# Editing a nanobody against the REDY-like protein HapK

The surface covered by the binder combined a helical stretch with nearby strands and loops of HapK, a REDY-like protein from Phyllobacteriaceae. The binder was a 114-residue nanobody (VHH).

Target sequence, possibly one domain of the protein: MSPTRTEATMRRMLVFFSLKPETDPKAYEEWARTVDIPEVNAFDSVASFTVHRCASTVGDKPSPHDYVEILDVSDPQAFDEDLVSDTMKALARDFAQYAEPPAFVWTEPL

Starting binder sequence: QVQLVETGGGLVQPGGSLRLSCTASGFTFSKNVMTWYRQAPGKQRELVAVISSSGGTTNYTDSVRGRFTISRDNTKNMVYLQMNSLKPEDTAVYYCNVILDNSWGQGTQVTVSS

Computed backbone of the complex, before any changes:
């Protein structure tokens, strides 16, 4: 079995978001740990998907976002097909019940 | 910058058909997954249809499956929504967009009324 594509084709997306006021953070985080993270990582096009709570800032100021996701895509063309899948549709629907619309930002290494 | 212009909306009777068009510019259209969303008065914007960058794969919200068809023409930078068997609950402003983008244009109004 061939490995996933090398980091030479890797694209990293950062996803910034905050929960809706009515969302229990424990409920969101349980869903993220048990559904979102495992299912997104199961796509062959995805090399890594992690979700990070913004727990503190330097200087103890409020974070502008509650969470950031870090998504490493090893096969961008295959990822485009995965975005159309029933799995991704269901994940996006469920995510929208917990969170305000996120900012999705593709990045490029310097 | 991304520009998306929706056209083709109008007033139609139940059971009728409409074809929506979206003209895209300001990005590499053929490399992007495209969507149609709709927003009815007093409701949240909801996904209607999605199409892969090549046009080879499509998906739909359940309430429109079998009645609506999303398609694209990468040579013309256009995405379409063919809407058949229209129902009053399809009444909404329809928006096209690049997947995952949260910037919205003016949309095109579809009204299904007897």
């Amino acid at each position: 079995m061939s490995p996933t594509r090398t980091e030479a084709t890797m694209r990293r997306m950062l996803v910034f978001f905050s929960l809706k006021p009515e969302t229990d953070p424990k409920a969101y985080e349980e869903w993220a740990r048990t559904v979102d993270i495992p299912e997104v990582n199961a796509f062959d096009s995805v090399a890594s998907f992690t979700v990070h709570r913004c727990a503190s800032t330097v200087g103890d100021k409020p974070s502008p976002h509650d969470y950031v996701e870090i998504l490493d895509v090893s096969d961008p063309q295959a990822f485009d097909e995965d975005l159309v899948s029933d799995t991704m549709k269901a994940l996006a629907r469920d995510f929208a019940q917990y969170a305000e619309p996120p900012a999705f930002v593709w990045t490029e290494p310097l | 910058q991304v520009q998306l212009v929706e056209t083709g909306g109008g007033l139609v009777q139940p059971g009728g058909s409409l074809r929506l068009s979206c003209t895209a510019s300001g990005f590499t259209f053929s490399k992007n997954v495209m969507t149609w969303y709709r927003q009815a008065p007093g409701k949240q914007r909801e996904l209607v249809a999605v199409i892969s960058s090549s046009g080879g794969t499509t998906n739909y919200t359940d309430s429109v499956r079998g009645r609506f068809t999303i398609s694209r023409d990468n040579t013309k930078n256009m995405v379409y929504l063919q809407m058949n068997s229209l129902k009053p609950e399809d009444t909404a402003v329809y928006y096209c967009n690049v997947i995952l983008d949260n910037s919205w244009g003016q949309g095109t109004q579809v009204t299904v009324s007897s």

All structures and binding effects here were computed, and would need testing at the bench. Residues are numbered sequentially along each chain, not by an antibody scheme. Each mutant was made from, and compared with, the best design up to that point, called the parent.

## 1. p.Asn59Tyr/p.Leu100Met

Binder Asn59, in CDR2, lay against target Val84 and hydrogen-bonded to its backbone and to Asp86. Binder Leu100, in CDR3, rested on the target strand residues Met13 and Phe104. Relative to the parent, the double mutant's predicted affinity was sharply lowered. No reliable binding arrangement emerged, and the loss could not be assigned to either edit alone.

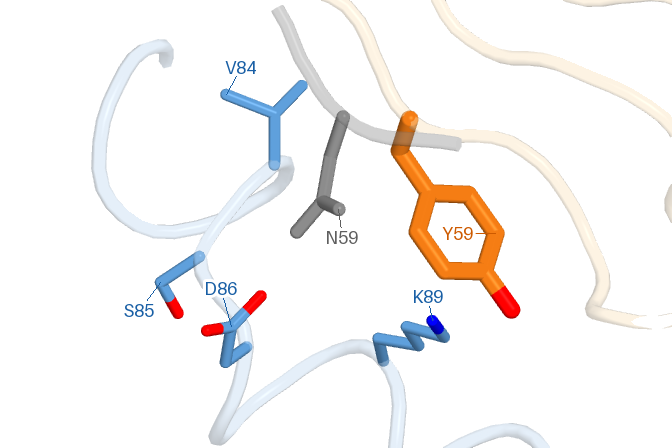
The p.Asn59Tyr edit beside target Val84, Ser85, Asp86 and Lys89, with the old side chain gray, the new one orange and target residues blue. Only one of the repeated predictions is pictured each time, with dashes for its possible hydrogen bonds; the discussion ignores those that don't recur across predictions.

## 2. p.Thr57Lys

Thr57 in CDR2 hydrogen-bonded to target Glu81 and touched Val84. Modeled with lysine here, the binder appeared to bind less well. Lys57 kept the Val84 contact but lost the hydrogen bond. Despite its complementary charge, lysine was probably too long to engage a carboxylate that threonine already reached.

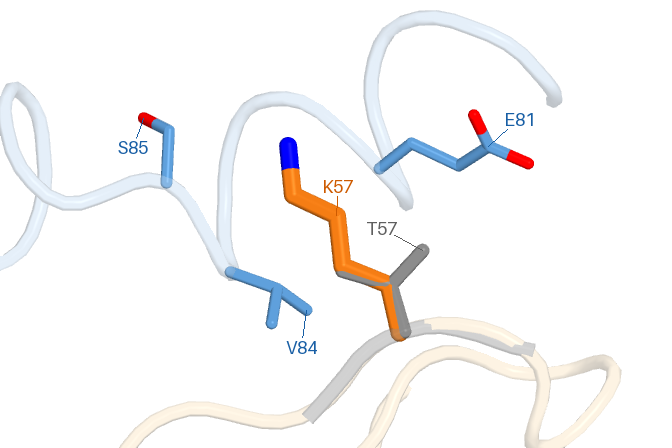
The p.Thr57Lys edit with target Glu81, Val84 and Ser85.

## 3. p.Ile99Thr

Ile99 in CDR3 made a nonpolar contact with target Leu83. With threonine in its place, the binder was expected to bind about as strongly, and the parent was retained. Thr99 had no persistent target contact, but binder Leu100 now reached Leu83, which may have compensated.

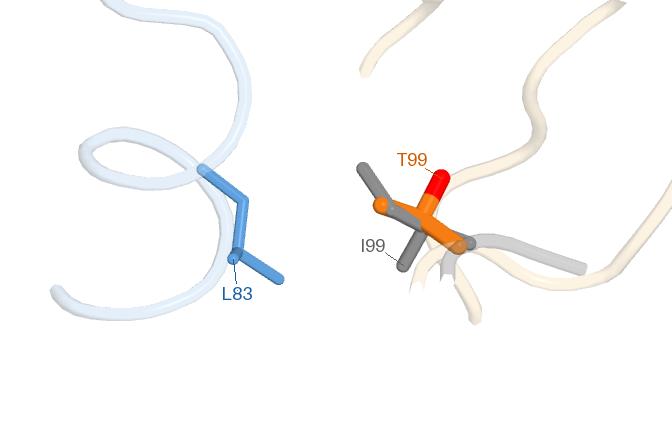
The p.Ile99Thr edit with target Leu83.

## 4. p.Leu100Phe

Leu100 sat against target Met13 and Phe104. The phenylalanine mutant was predicted to outbind the parent, and it became the new parent. Phe100 preserved both contacts and added target Leu83. The broader ring apparently bridged hydrophobic residues of the strands and the helix, covering more nonpolar surface.

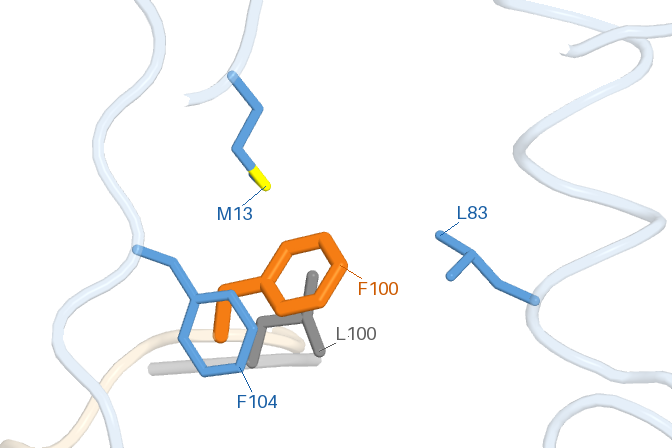
The p.Leu100Phe edit with target Met13, Leu83 and Phe104.

## 5. p.Ser53Lys

Ser53 in CDR2 formed a hydrogen bond with target Asp80. Substituting lysine greatly reduced the computed affinity. The mutant could not be placed on the target with confidence. A long side chain may not have fitted where the small hydroxyl met Asp80, however favorable its charge.

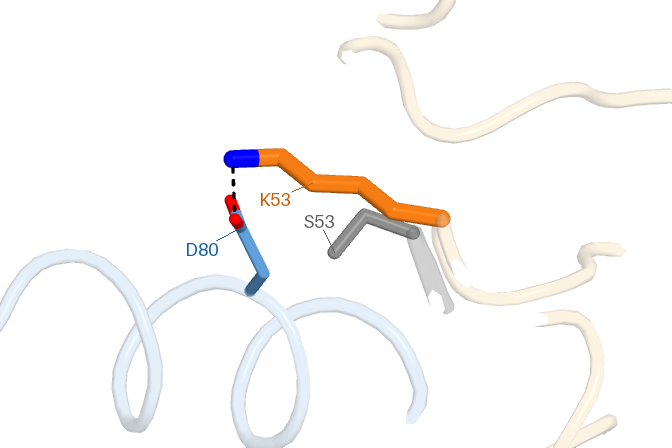
The p.Ser53Lys edit with target Asp80.

## 6. p.Ser52Asn

Ser52 in CDR2 hydrogen-bonded to target Glu81. In the model, asparagine at this position enhanced binding, and the edit was carried forward alongside Phe100. Asn52 bonded to both Asp80 and Glu81. Its amide reaches slightly farther than a serine hydroxyl and has two hydrogens to donate, which plausibly suited the adjacent carboxylates.

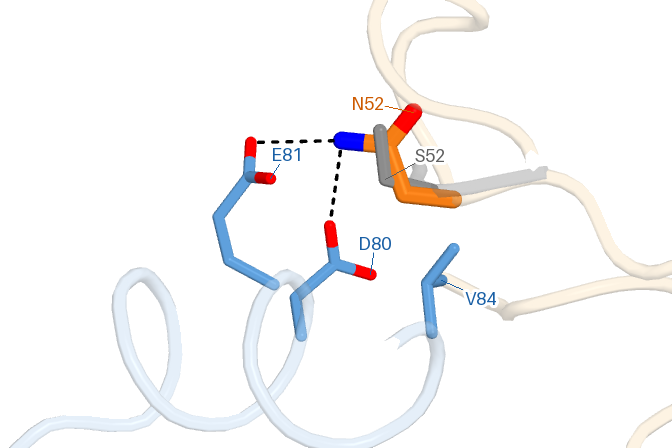
The p.Ser52Asn edit with target Asp80, Glu81 and Val84.

## 7. p.Phe100Leu

Phe100 contacted target Met13, Leu83 and Phe104. Once leucine was restored, now in the presence of Asn52, the binder was predicted to bind less strongly. Leu100 reached only Met13 and Phe104. This supported the inference that the ring's advantage lay in extending to Leu83, and Phe100 was kept.

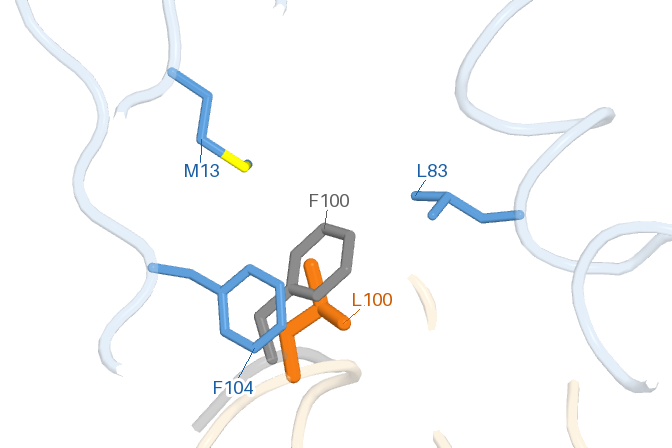
The p.Phe100Leu edit with target Met13, Leu83 and Phe104.

## 8. p.Asn59Phe

Asn59 touched target Val84 and made hydrogen bonds to the Val84 backbone and Asp86. The phenylalanine mutant fell far short of the parent in predicted binding. It yielded no dependable model of the complex. A phenyl ring can make neither hydrogen bond, and its bulk may also have disturbed the fit.

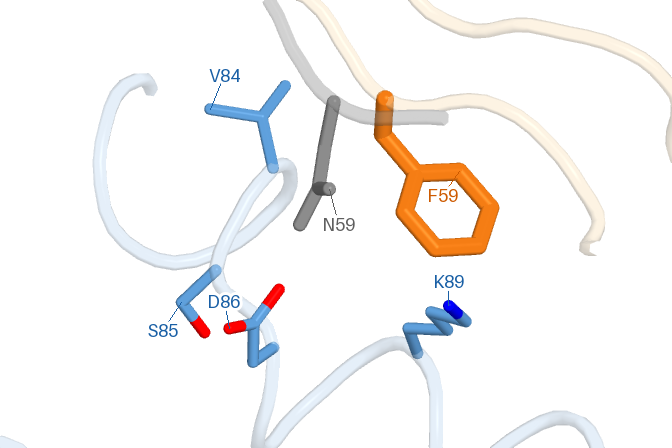
The p.Asn59Phe edit with target Val84, Ser85, Asp86 and Lys89.

## 9. p.Asn52Trp

Asn52 bridged target Asp80 and Glu81 through hydrogen bonds. With tryptophan there, predicted affinity dropped steeply relative to the parent. The binder's position on the target became uncertain. The large indole probably crowded the helix and could not reproduce the amide's paired bonds.

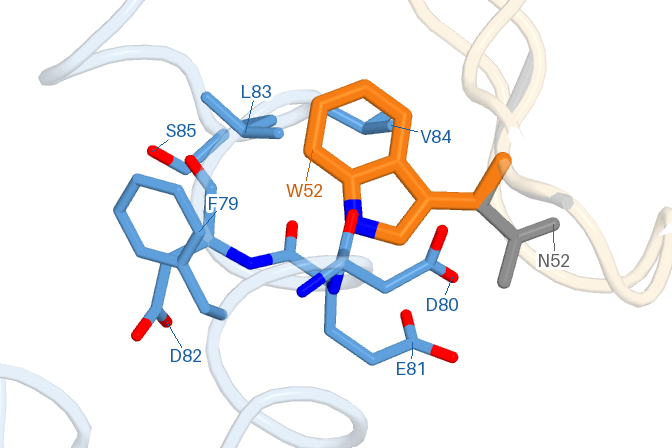
The p.Asn52Trp edit, laid onto the parent's pose, with target residues Phe79 through Ser85.

## 10. p.Val50Leu/p.Asn102Arg

Binder Val50 in CDR2 rested on target Val84, while binder Asn102 in CDR3 hydrogen-bonded to the backbone of target Pro102. Modeled together, the edits appeared to leave binding essentially unaffected, and neither was adopted.

Leu50 still touched Val84, and Arg102 exchanged the hydrogen bond for packing against target Pro102 and Ala103. Binder Val33 shifted from target Asp80 to Val84, and binder Asn59 gained packing and a hydrogen bond with target Lys89. Gains and losses may have balanced, but the individual effects were not separated.

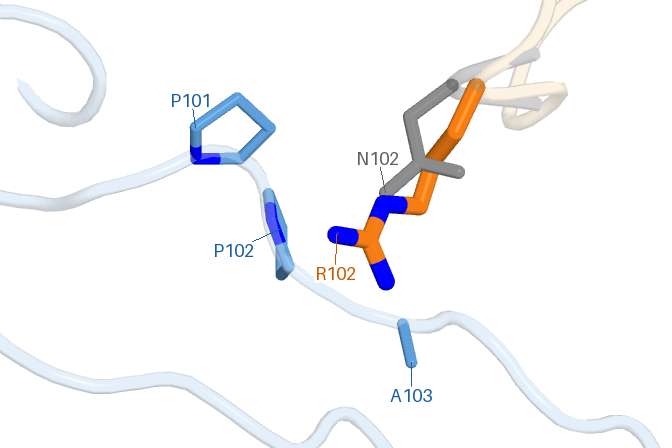
The p.Asn102Arg edit with target Pro101, Pro102 and Ala103.

## 11. p.Asn59Tyr

Asn59, which engaged target Val84 and Asp86, was changed to tyrosine with no accompanying edit. The resulting binder was expected to bind much less strongly. Tyr59 lay against target Lys89 and made none of the original contacts. Binder Val33 lost target Asp80, the backbone of binder Tyr60 lost its hydrogen bond to Lys89, and binder Arg65 no longer sat near that like charge.

The ring seemed to unsettle the surrounding interface, and its hydroxyl did not replace the amide. This edit could therefore have accounted for the result of mutant 1, leaving the effect of Met100 unknown.

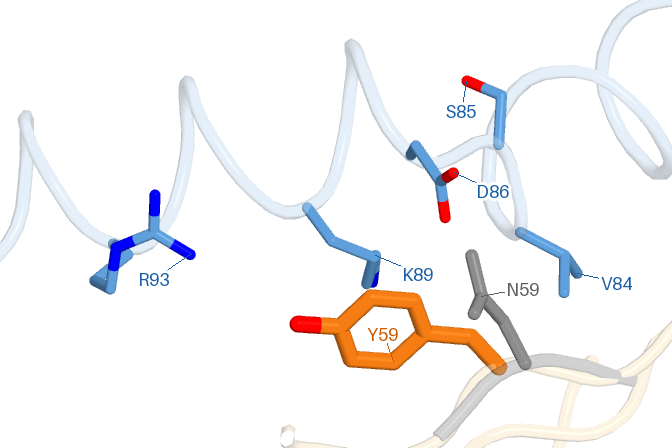
The p.Asn59Tyr edit with target Val84, Ser85, Asp86, Lys89 and Arg93.

## 12. p.Lys31Ser/p.Ile99Val

Lys31 in CDR1 had no lasting contact with the target, whereas Ile99 touched target Leu83. The double mutant surpassed the parent in predicted binding, and both edits were carried forward. Ser31 likewise made no stable contact, and the smaller Val99 still touched Leu83. The contacts did not explain the gain, and neither edit could be credited alone.

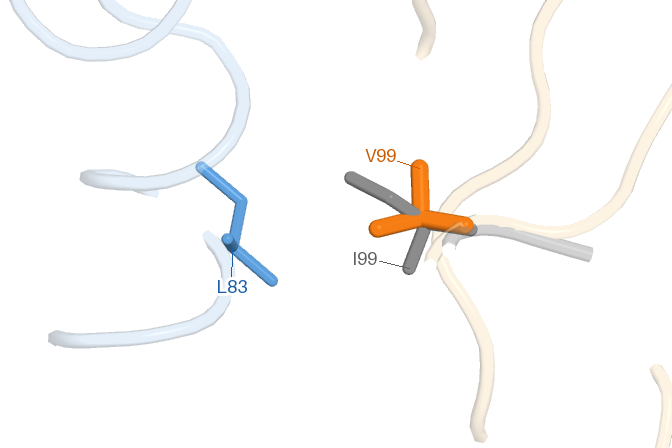
The p.Ile99Val edit with target Leu83.

## 13. p.Thr57Asn

Thr57 supplied a hydrogen bond to target Glu81 and packing against Val84. With asparagine, computed affinity was neither clearly raised nor lowered, so threonine stayed. Asn57 preserved the Glu81 bond, although both it and binder Asn59 lacked packing against Val84. Lysine had kept the packing and lost the bond, so the comparison suggested that the hydrogen bond mattered more here.

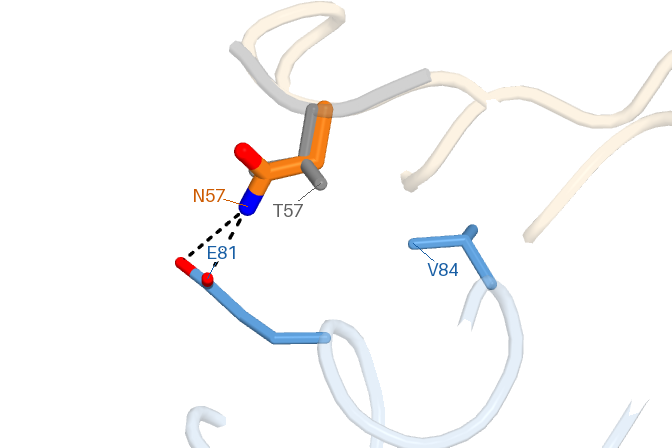
The p.Thr57Asn edit with target Glu81 and Val84.

## 14. p.Phe100Ala

In the current parent, Phe100 contacted target Met13, Phe79, Leu83 and Phe104. Truncation to alanine appeared to impair modeled binding severely. Ala100 only grazed target Phe104, Val105 and Trp106. A methyl group presumably left most of the hydrophobic patch uncovered. A new hydrogen bond from binder Gln44 to target Lys20 and a salt bridge from binder Asp62 to target Lys89 did not make up the loss.

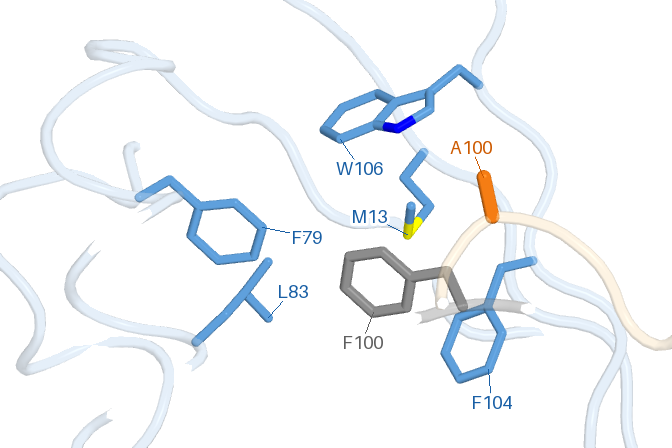
The p.Phe100Ala edit with target Met13, Phe79, Leu83, Phe104 and Trp106.

## 15. p.Asn59His/p.Asn102Val

Binder Asn59 bonded to target Asp86 and the backbone of Val84, which it also packed against; binder Asn102 bonded to the backbone of target Pro102. With both replaced, the binder was predicted to bind far more weakly. No trustworthy placement was obtained. Valine has no side-chain hydrogen-bonding group, and histidine put another ring at position 59. The latter fitted the earlier pattern, but either edit could have contributed.

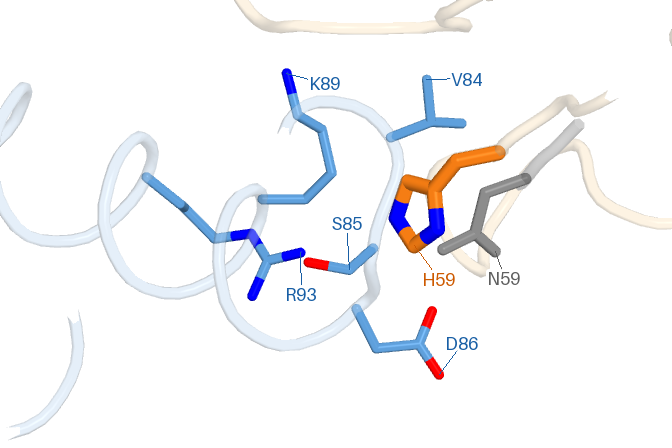
The p.Asn59His edit with target Val84, Ser85, Asp86, Lys89 and Arg93.

## 16. p.Phe100Ser

Phe100 spanned target Met13, Phe79, Leu83 and Phe104. The serine mutant underperformed the parent by a wide margin in the prediction. Ser100 made only glancing contact with target Met13, Phe104 and Trp106. The polar contacts of binder Gln44 and Asp62 seen with alanine reappeared, again without rescue. Both small residues probably lacked the nonpolar bulk that this patch favored.

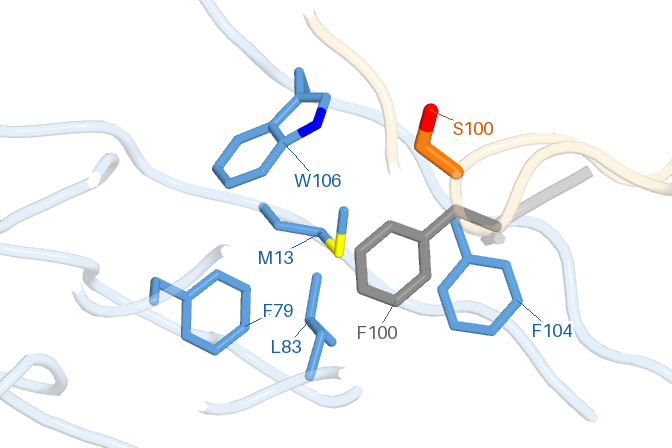
The p.Phe100Ser edit with target Met13, Phe79, Leu83, Phe104 and Trp106.

## 17. p.Ser53Asn/p.Thr57Arg

Ser53 hydrogen-bonded to target Asp80 through both its backbone and its side chain. Thr57 bonded to target Glu81 and touched Val84. The two edits together lowered predicted affinity substantially. The bound arrangement was too uncertain to assign contacts. Longer side chains may have disrupted the close approach of CDR2 to the acidic pair, although neither edit was tested separately.

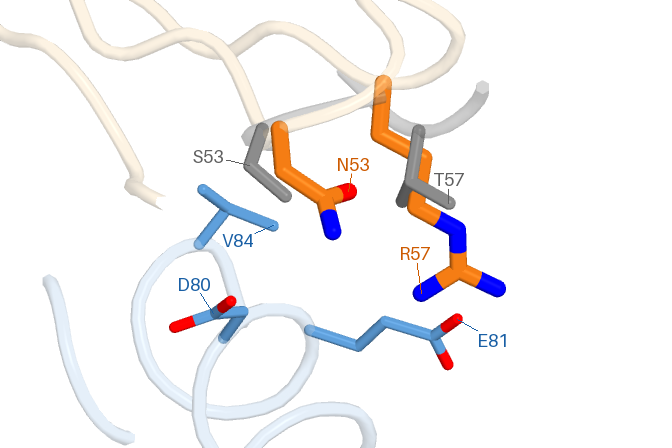
The p.Ser53Asn/p.Thr57Arg edits with target Asp80, Glu81 and Val84.

## 18. p.Asn52Ser

Asn52 hydrogen-bonded to target Asp80 and Glu81 and also lay against Asp80. Returning to serine appeared to weaken binding in the model. Ser52 only brushed Asp80, Glu81 and Val84. Asparagine was thus preferred in two different backgrounds, probably because it was long enough to engage both acids without the bulk of tryptophan.

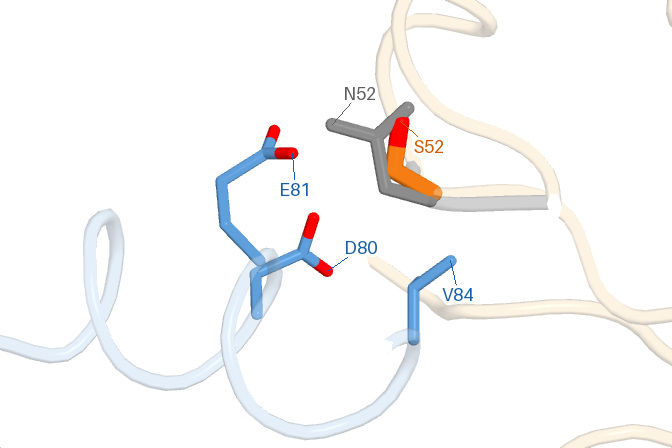
The p.Asn52Ser edit with target Asp80, Glu81 and Val84.

## 19. p.Asn59Tyr/p.Phe100Trp

Asn59 engaged target Val84 and Asp86, and Phe100 covered target Met13, Phe79, Leu83 and Phe104. Carrying both edits, the binder was expected to bind much less strongly. It had no well-defined position on the target. Because tyrosine at position 59 had caused a large predicted loss by itself, this mutant did not establish whether tryptophan could fit at position 100.

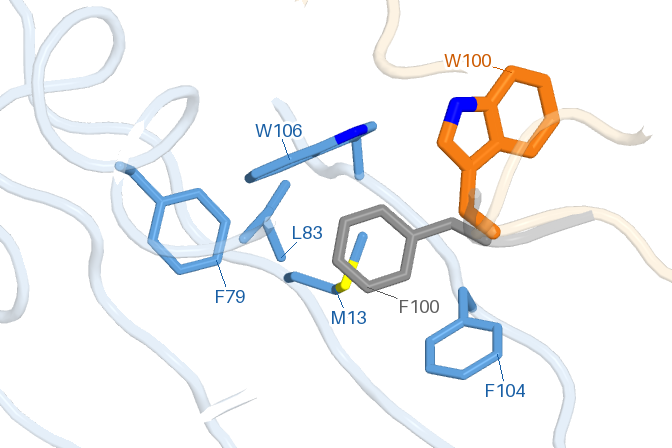
The p.Phe100Trp edit, laid onto the parent's pose, with target Met13, Phe79, Leu83, Phe104 and Trp106.

## The best design

The best design was mutant 12, which differed from the start by p.Lys31Ser/p.Ser52Asn/p.Ile99Val/p.Leu100Phe. Its predicted binding was far better than that of the starting binder, and its interface was modeled with confidence.

Final binder sequence: QVQLVETGGGLVQPGGSLRLSCTASGFTFSSNVMTWYRQAPGKQRELVAVINSSGGTTNYTDSVRGRFTISRDNTKNMVYLQMNSLKPEDTAVYYCNVVFDNSWGQGTQVTVSS

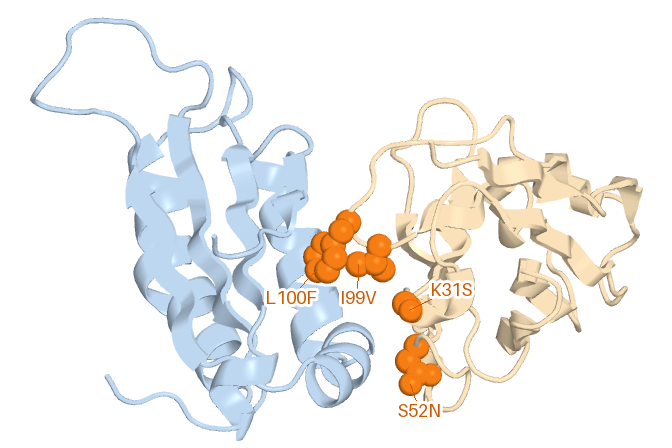
The whole final complex, with the target pale blue, the binder pale orange and the side chains that differ from the start shown as orange spheres.

## What the predictions favored against HapK

On the hydrophobic patch of target Met13, Phe79, Leu83 and Phe104, the predictions favored a large nonpolar side chain at binder position 100. Phenylalanine was the best tested, leucine was poorer, and alanine and serine were far poorer. Position 99 was more permissive: valine served in the best design, though its benefit was not separated from that of Ser31.

Along the target's Asp80 to Asp86 stretch, the predictions favored compact, neutral hydrogen-bonding residues in CDR2. These were asparagine at 52 for Asp80 and Glu81, serine at 53 for Asp80, threonine or asparagine at 57 for Glu81, and asparagine at 59 for Asp86 and the Val84 backbone. Around this core, binder Val33 and Val50 packed against the helix, framework Leu47 and Tyr60 met target Lys89, and binder Asn102 bonded to the backbone of target Pro102.

The changes to avoid, by these predictions, were aromatic rings at binder positions 52 and 59, small residues at 100, and lysine at 53 or 57. Near the target's acidic residues, side-chain length and hydrogen-bond geometry appeared to count for more than opposite charge.